Editing a nanobody against a bacterial DsrE family protein

The starting design is a 121-residue nanobody whose CDR2 and CDR3 loops rest on a largely hydrophobic, helical patch of a bacterial DsrE family protein. All structures and outcomes here are computed, and none has been measured in an experiment.

Target sequence: MDETKKYLYLVTHGVESPERSASPFFLATTAALMDHESTMVFTATASGLLKKGVAETIRMKTGGDGATLDFFINQAREAGVRFYVCAPSLDLVGCTVEDLIEIDGVVGGTALNEMAGEADVVISF

Starting nanobody: QVQLVESGGGLVQAGGSLRLSCAASGYTDSLKSMGWFRQAPGKEREGVAAMVLINGKTLYADSVKGRFTISRDKGKNTVYLQMDSLKPEDTATYYCAASSDLDLFYGVDQWGQGTQVTVSS

Predicted structure:
Amino acid sequence: MDETKKYLYLVTHGVESPERSASPFFLATTAALMDHESTMVFTATASGLLKKGVAETIRMKTGGDGATLDFFINQAREAGVRFYVCAPSLDLVGCTVEDLIEIDGVVGGTALNEMAGEADVVISF
Amino acid sequence: QVQLVESGGGLVQAGGSLRLSCAASGYTDSLKSMGWFRQAPGKEREGVAAMVLINGKTLYADSVKGRFTISRDKGKNTVYLQMDSLKPEDTATYYCAASSDLDLFYGVDQWGQGTQVTVSS
């Protein structure tokens, strides 16, 4: 059965744990390539990964000779992955939406719980 | 094992076009994606275009989007890269790549030997 499913990826680690930054983008992109709805929500310190200029400084050990995280963020977006940021995450890292690359929206606890309740698969990193 | 053979590289003036081909042979049943990377002298290899073999979905680097098109023949063992509106910065060695994963850019299982593309002003 090739039914479209809703995948929700919760990202909780930011620039302080750069080795953890690849997996959520990898899996979210893969779900979109499987023709599923793929959404990432950046919580805790994770919104820091989306600050302008930051992803370019994080070298990845995937993709052959290595690329920076911004390439994989752009590939996730190209694949159709949607990006949301929790409002408390912005406060925690000390930034505003204007400091971020383009995102699909900001959510609070109510919206996040609704998204999780409607998802077929929820994976937290 | 899978073998990848590229062809179609060459010298072209800016604004021109080239078409690269990559034929896969050997144990191809496990391949889920194919595509192209490139490497200019003094730079790291970068992803250019990728295709998911089972559904035809494509991904492109931002720098080539709208100018390059990845495609495949019927029969699925050859992919092509149509490169239009070429610029001097597209000059690089182009490598065919294949993977058992849907997302080629996260991990390549097999590389071709490379074909040179040179775009002159």

Numbering runs sequentially along each chain, without an antibody scheme. The nanobody's CDR2 meets the target's Leu33, Asp35, Glu78 and Ala79, while CDR3 reaches from Leu33 and Met34 across Phe26, Phe71 and Phe72. The framework adds salt bridges, including one from Glu44 to the target's Arg59. Each variant is compared with the parent, the best design up to that point.

What does K57M do in CDR2? Prediction: the variant binds far worse. The nanobody's Lys57 lies against the target's Leu33 and Asp35 and forms a salt bridge with the latter. Methionine has similar reach but no charge, and the model finds no reliable placement for the variant. The charge pair probably helps anchor the loop.

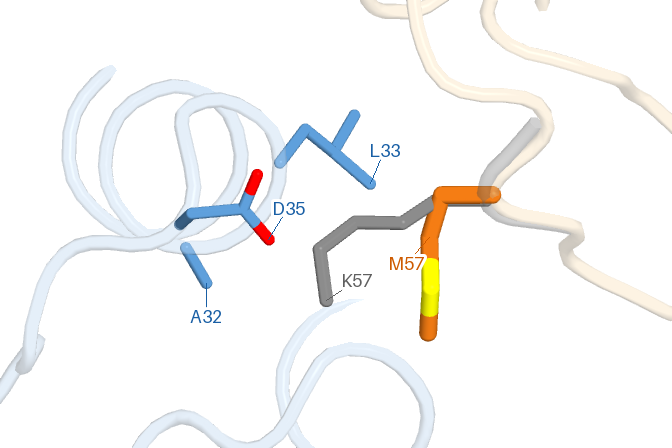
K57M overlaid on the parent's pose near the target's Ala32, Leu33 and Asp35, with the old side chain gray, the new one orange and target residues blue. These views use one predicted model apiece and draw its polar contacts as dashes; the text counts only contacts that most of the models share.

How does L102Y fare in CDR3? Prediction: it is a better binder. The nanobody's Leu102 rests on the target's Leu33 and Met34, and tyrosine keeps the same partners. A broad ring may cover these hydrophobic side chains more fully, though no new contact accounts for the gain. This variant becomes the parent.

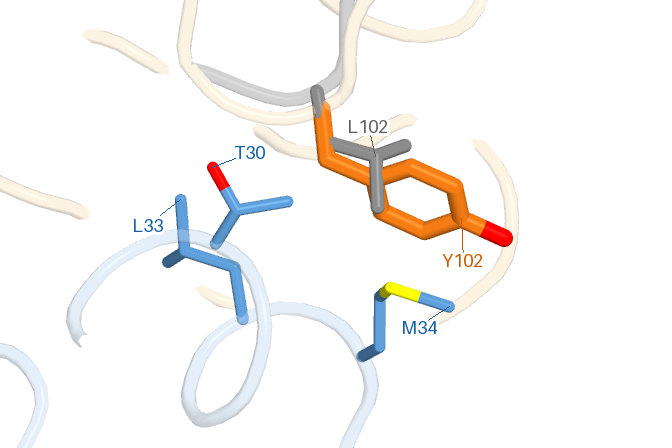
L102Y beside the target's Thr30, Leu33 and Met34.

What about V52L/L59H/D103F/F105Y, spanning both loops? Prediction: binding is far worse, with no dependable pose. In the parent, Val52, Leu59 and Asp103 all touch the target's Leu33, and Phe105 meets its Phe71 and Gln75. Added bulk around Leu33 could crowd the interface, and histidine and tyrosine bring polar atoms to hydrophobic contacts, but no single edit can be blamed.

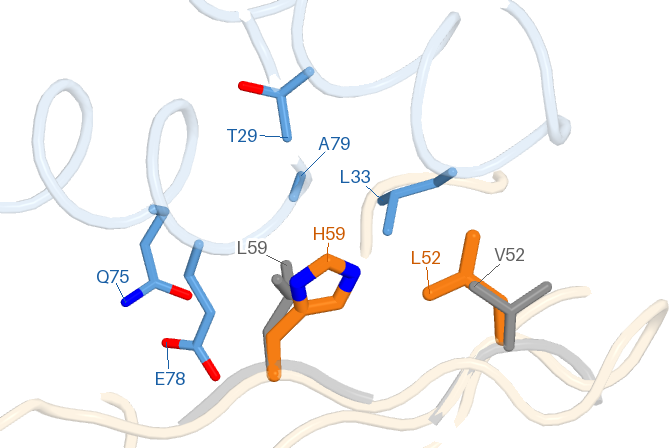
L59H and V52L overlaid on the parent's pose, near the target's Leu33, Glu78 and Ala79.

Where does T58R/D101L/Y102L/G107H lead? Prediction: to a poorer binder. The nanobody's Leu102 still meets the target's Leu33 and Met34, but Leu101 gives up the contact Asp101 had with Phe26, and neither Arg58 nor His107 finds a lasting partner. The pose shifts, costing the nanobody its polar links to the target's Asp35 and Arg59. Those losses plausibly explain the decline.

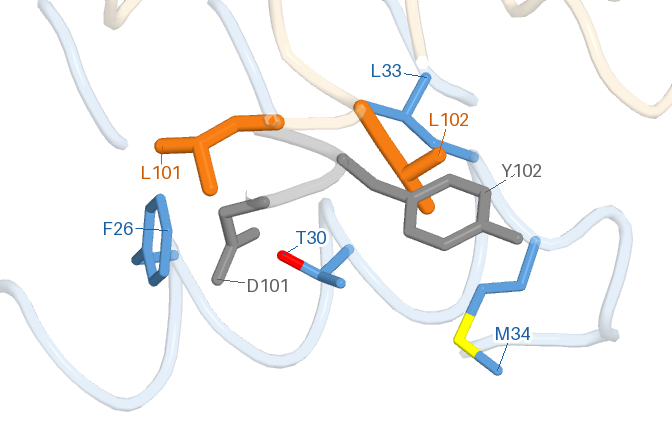
Y102L and D101L with the target's Phe26, Leu33 and Met34.

What happens with F105L/V108F in CDR3? Prediction: the variant is a much poorer binder, and its placement is uncertain. Leucine removes the ring that lies against the target's Phe71 and Gln75, while the new phenylalanine goes where the nanobody's Val108 has no regular target contact. Losing the ring is a likely cause, although the edits are not separated.

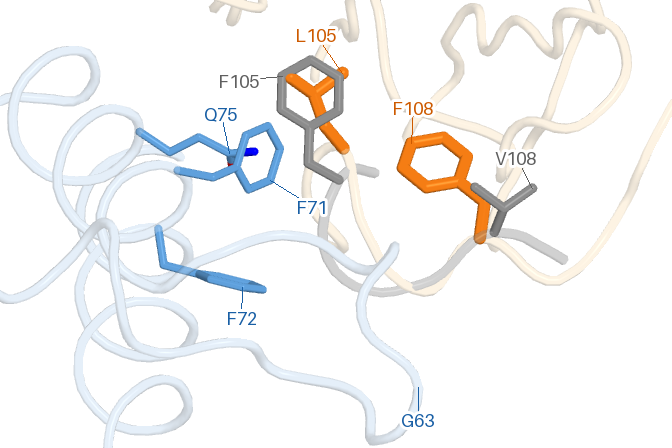
F105L and V108F near the target's Gly63, Phe71 and Gln75.

And F105Q on its own? Prediction: it binds worse. The nanobody's Gln105 still reaches the target's Phe71 but no longer Gln75, and the framework salt bridge to the target's Arg59 disappears. A flexible, polar amide seems a poor substitute for a flat hydrophobic ring here.

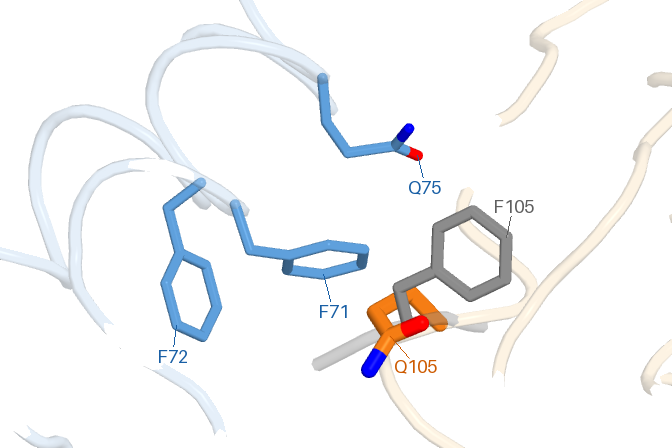
F105Q beside the target's Phe71, Phe72 and Gln75.

How does L59I play out in CDR2? Prediction: this is a poorer binder. The nanobody's Leu59 spans the target's Leu33, Glu78 and Ala79. Isoleucine, which branches nearer the backbone, trades Leu33 for Gln75. The nanobody's Lys65 gains contact with Glu78, but its Glu44 loses the salt bridge. Shape appears to matter even between equally sized hydrophobic side chains.

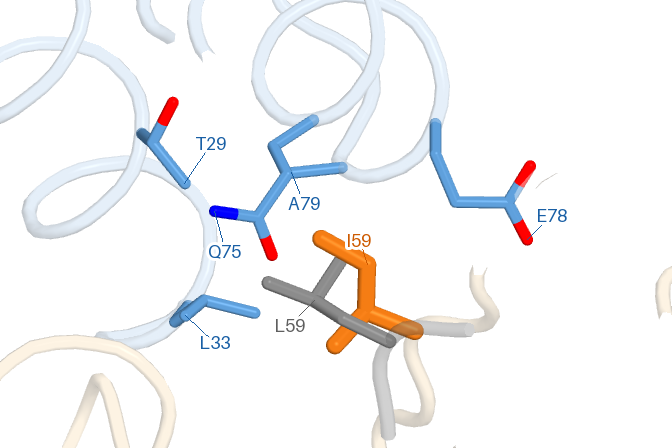
L59I among the target's Leu33, Gln75, Glu78 and Ala79.

What comes of Y102L/D103F in CDR3? Prediction: the variant binds better and becomes the parent. The nanobody's Asp103 touches only the target's Leu33, whereas Phe103 also reaches Phe26, Thr29, Phe72 and Gln75. Leu102 keeps Leu33 and Met34. Since position 102 reverts, only D103F distinguishes this variant from the starting design, which it also beats. Replacing a charge with a ring probably suits these hydrophobic surroundings.

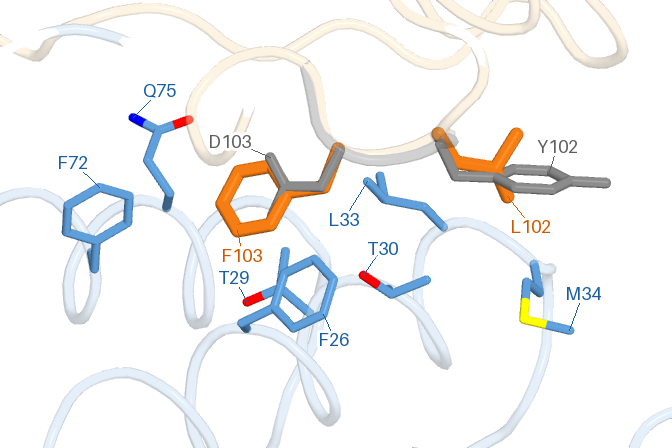
D103F and Y102L with the target's Phe26, Thr29, Leu33, Met34 and Phe72.

How does the parent respond to K57Y/L59F/D101N/F103V? Prediction: binding becomes far worse, and no convincing pose emerges. In the nanobody, Tyr57 cannot form the salt bridge to the target's Asp35, Phe59 adds bulk, Asn101 removes a charge beside Phe26, and Val103 shrinks a widely contacting side chain. The missing lysine echoes K57M, but any of these could contribute.

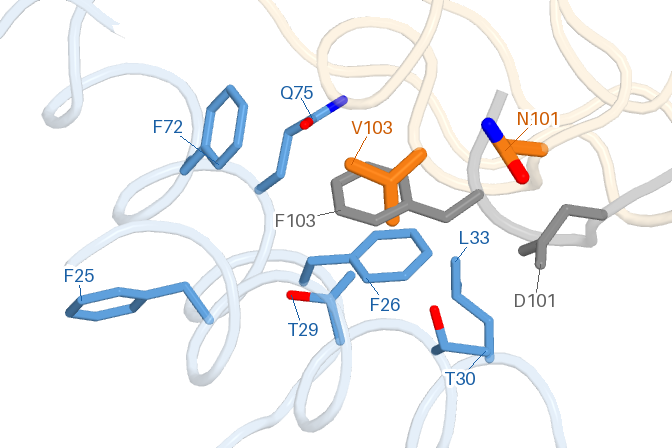
F103V and D101N near the target's Phe26, Thr29, Leu33 and Phe72.

What is the effect of F103L/F105L in CDR3? Prediction: a much poorer binder. The nanobody's Leu103 retains the target's Phe26, Thr29 and Leu33 but loses Phe72 and Gln75. Leu105 keeps Phe71 and Gln75, yet nearby Leu102 comes away from Leu33 and Met34. Shrinking both rings together seems to disturb how the loop sits.

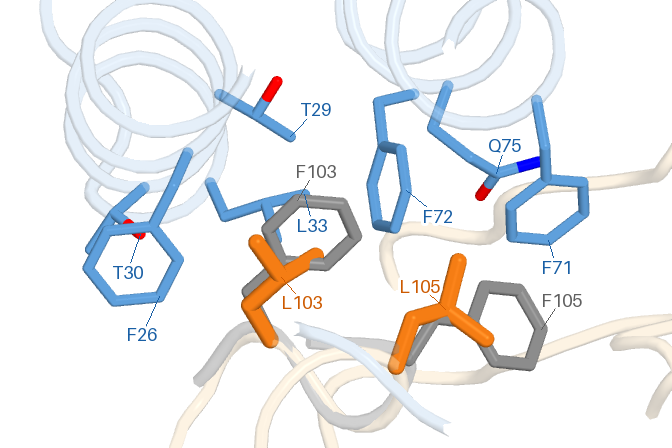
F103L and F105L with the target's Phe26, Leu33, Phe71, Phe72 and Gln75.

What about V52T/T58G/F103Y/G107F? Prediction: it binds worse. The nanobody's more polar Thr52 only grazes the target's Leu33, and Tyr103 loses Phe72 and Gln75. Gly58, like the threonine before it, just brushes Glu78, and Phe107 finds no stable partner. Lys57 gains a hydrogen bond to the backbone of the target's Ala32 but lies less closely against Asp35, while Asp101 leaves Phe26. Thinner packing may outweigh the new bond.

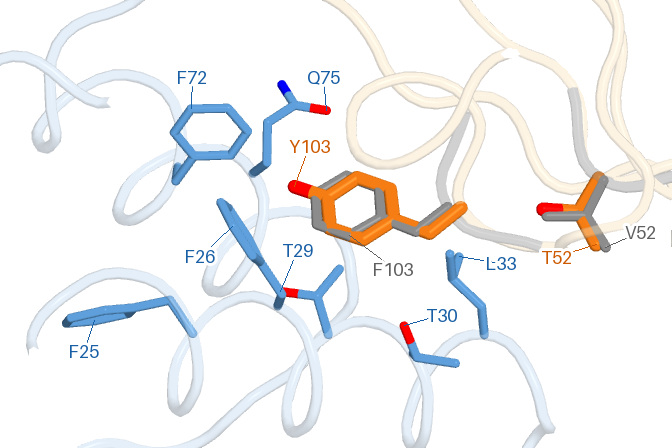
F103Y and V52T beside the target's Phe26, Thr29, Leu33 and Phe72.

How does N55G/T58I/L59W/F105K fare? Prediction: far worse binding, with the pose unresolved. Glycine removes the nanobody's Asn55 amide, which hydrogen-bonds to the target's Asp35 and Leu33 backbone. Ile58 alters a marginal contact, Trp59 is much bulkier than leucine, and Lys105 puts a charge where a ring met the target's Phe71. Several of these could be harmful, and their shares are unknown.

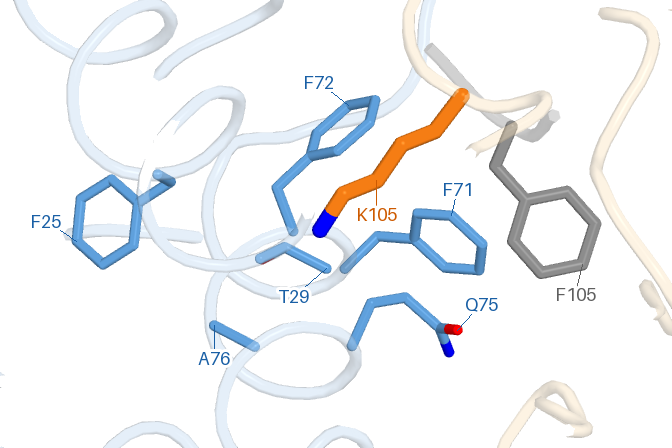
F105K overlaid on the parent's pose, near the target's Phe71, Phe72 and Gln75.

What does Y106E do in CDR3? Prediction: binding stays about the same, and the parent is kept. The nanobody's Tyr106 touches the target's Phe26, Thr62 and Phe72. Glutamate retains only Phe26, and Asp101 loses its own contact with that ring. The contacts do not explain why swapping an aromatic for a charge costs so little.

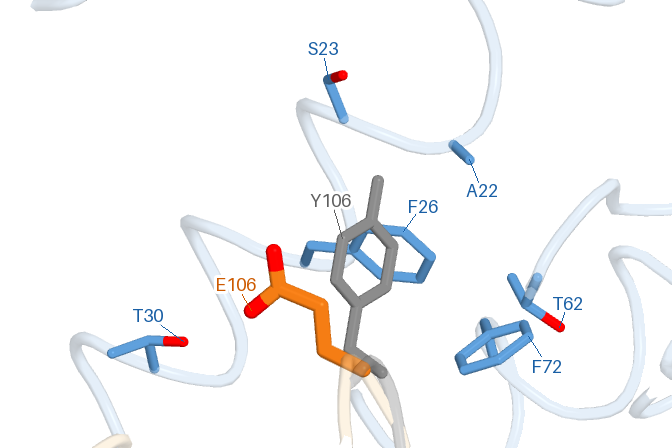
Y106E with the target's Phe26, Thr62 and Phe72.

What follows from K32A/I54R/L102Y/F103S? Prediction: a better binder, which becomes the parent. The nanobody's Ser103 gives up most of the ring's contacts but keeps the target's Phe26 and hydrogen-bonds to Thr30. Tyr102 covers Leu33 and Met34, while Tyr106 gains contact with Phe25 and hydrogen bonds to the backbone of Phe25 and Phe26. The small serine may make room for that arrangement. Positions 32 in CDR1 and 54 in CDR2 have no lasting target contact before or after, and no edit can take sole credit.

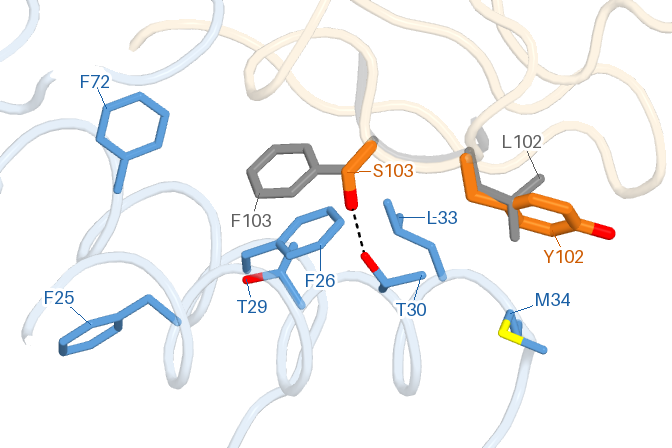
F103S and L102Y beside the target's Phe25, Phe26, Thr30, Leu33 and Met34.

Where does T58R/D101F/Y102I/F105T lead? Prediction: to a far poorer binder that the model cannot place reliably. The nanobody's Arg58 replaces a residue that only skims the target's Glu78, and Phe101 adds bulk beside Phe26. Ile102 and Thr105 remove the rings that meet Leu33 and Phe71, respectively. That lost surface may be responsible, though the edits are entangled.

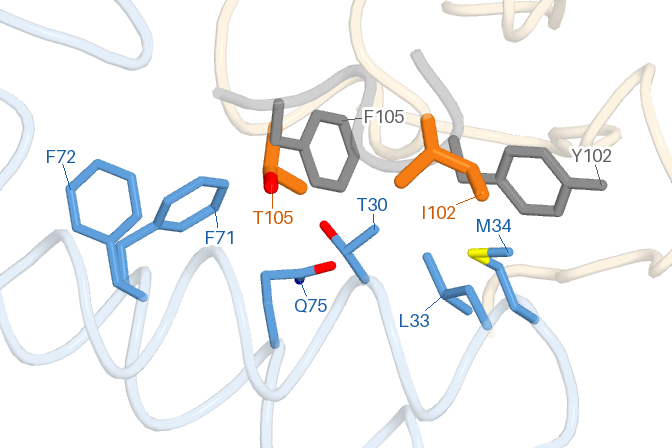
Y102I and F105T near the target's Leu33, Met34, Phe71 and Gln75.

And L59I/F105L? Prediction: the variant binds much worse. The nanobody's Ile59 again trades the target's Leu33 for Gln75, while Leu105 keeps Phe71 and Gln75. Elsewhere, Arg45 loses a salt bridge to the target's Asp65, Lys57 loosens against Asp35, and Tyr60 loses its backbone hydrogen bond to Gln75. Modest shape changes appear to unsettle the wider interface.

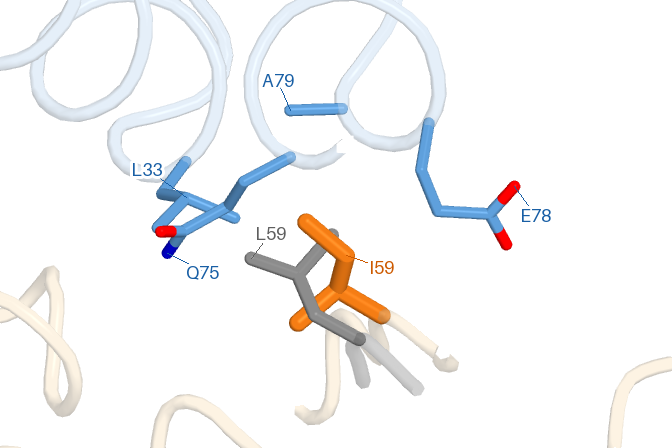
L59I with the target's Leu33, Gln75, Glu78 and Ala79.

The best design overall carries K32A/I54R/L102Y/D103S relative to the start. It is predicted to bind far better than the starting nanobody, and its interface is modelled with confidence.

Final nanobody: QVQLVESGGGLVQAGGSLRLSCAASGYTDSLASMGWFRQAPGKEREGVAAMVLRNGKTLYADSVKGRFTISRDKGKNTVYLQMDSLKPEDTATYYCAASSDYSLFYGVDQWGQGTQVTVSS

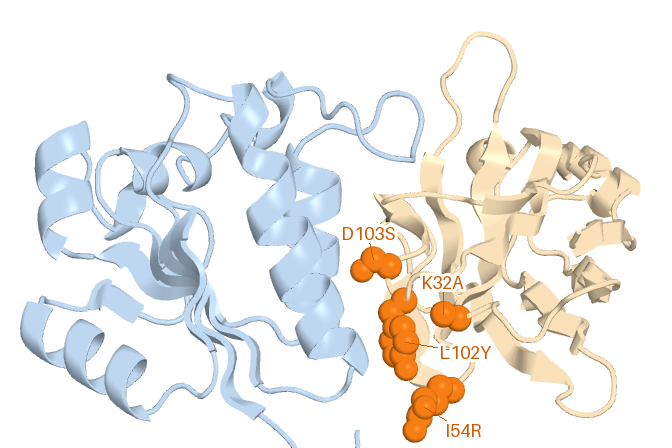
The final complex, with the target pale blue, the nanobody pale orange and side chains that differ from the start as orange spheres.

The predictions favor a binder that surrounds the target's Leu33 with well-fitted hydrophobic side chains: Val52, Leu59 and, at 102, tyrosine or leucine. Beside them, Asn55 and Lys57 supply a hydrogen bond and a positive charge for the target's Asp35. The nanobody's Phe105 belongs against Phe71 and Gln75, as every variant replacing it is predicted to bind worse. In the framework, Glu44, Arg45 and Lys65 complement the target's Arg59, Asp65 and Glu78.

The nanobody's position 103 admits different solutions: a phenylalanine with broad packing, or a serine bonded to the target's Thr30, seen with Tyr102 and a more engaged Tyr106. Position 106 tolerates glutamate in an earlier parent, but that swap is untested in the final design. The predictions argue against removing the charge at 57, changing leucine's shape at 59 or giving up the ring at 105, and offer no support for adding bulk at 58, 107 or 108.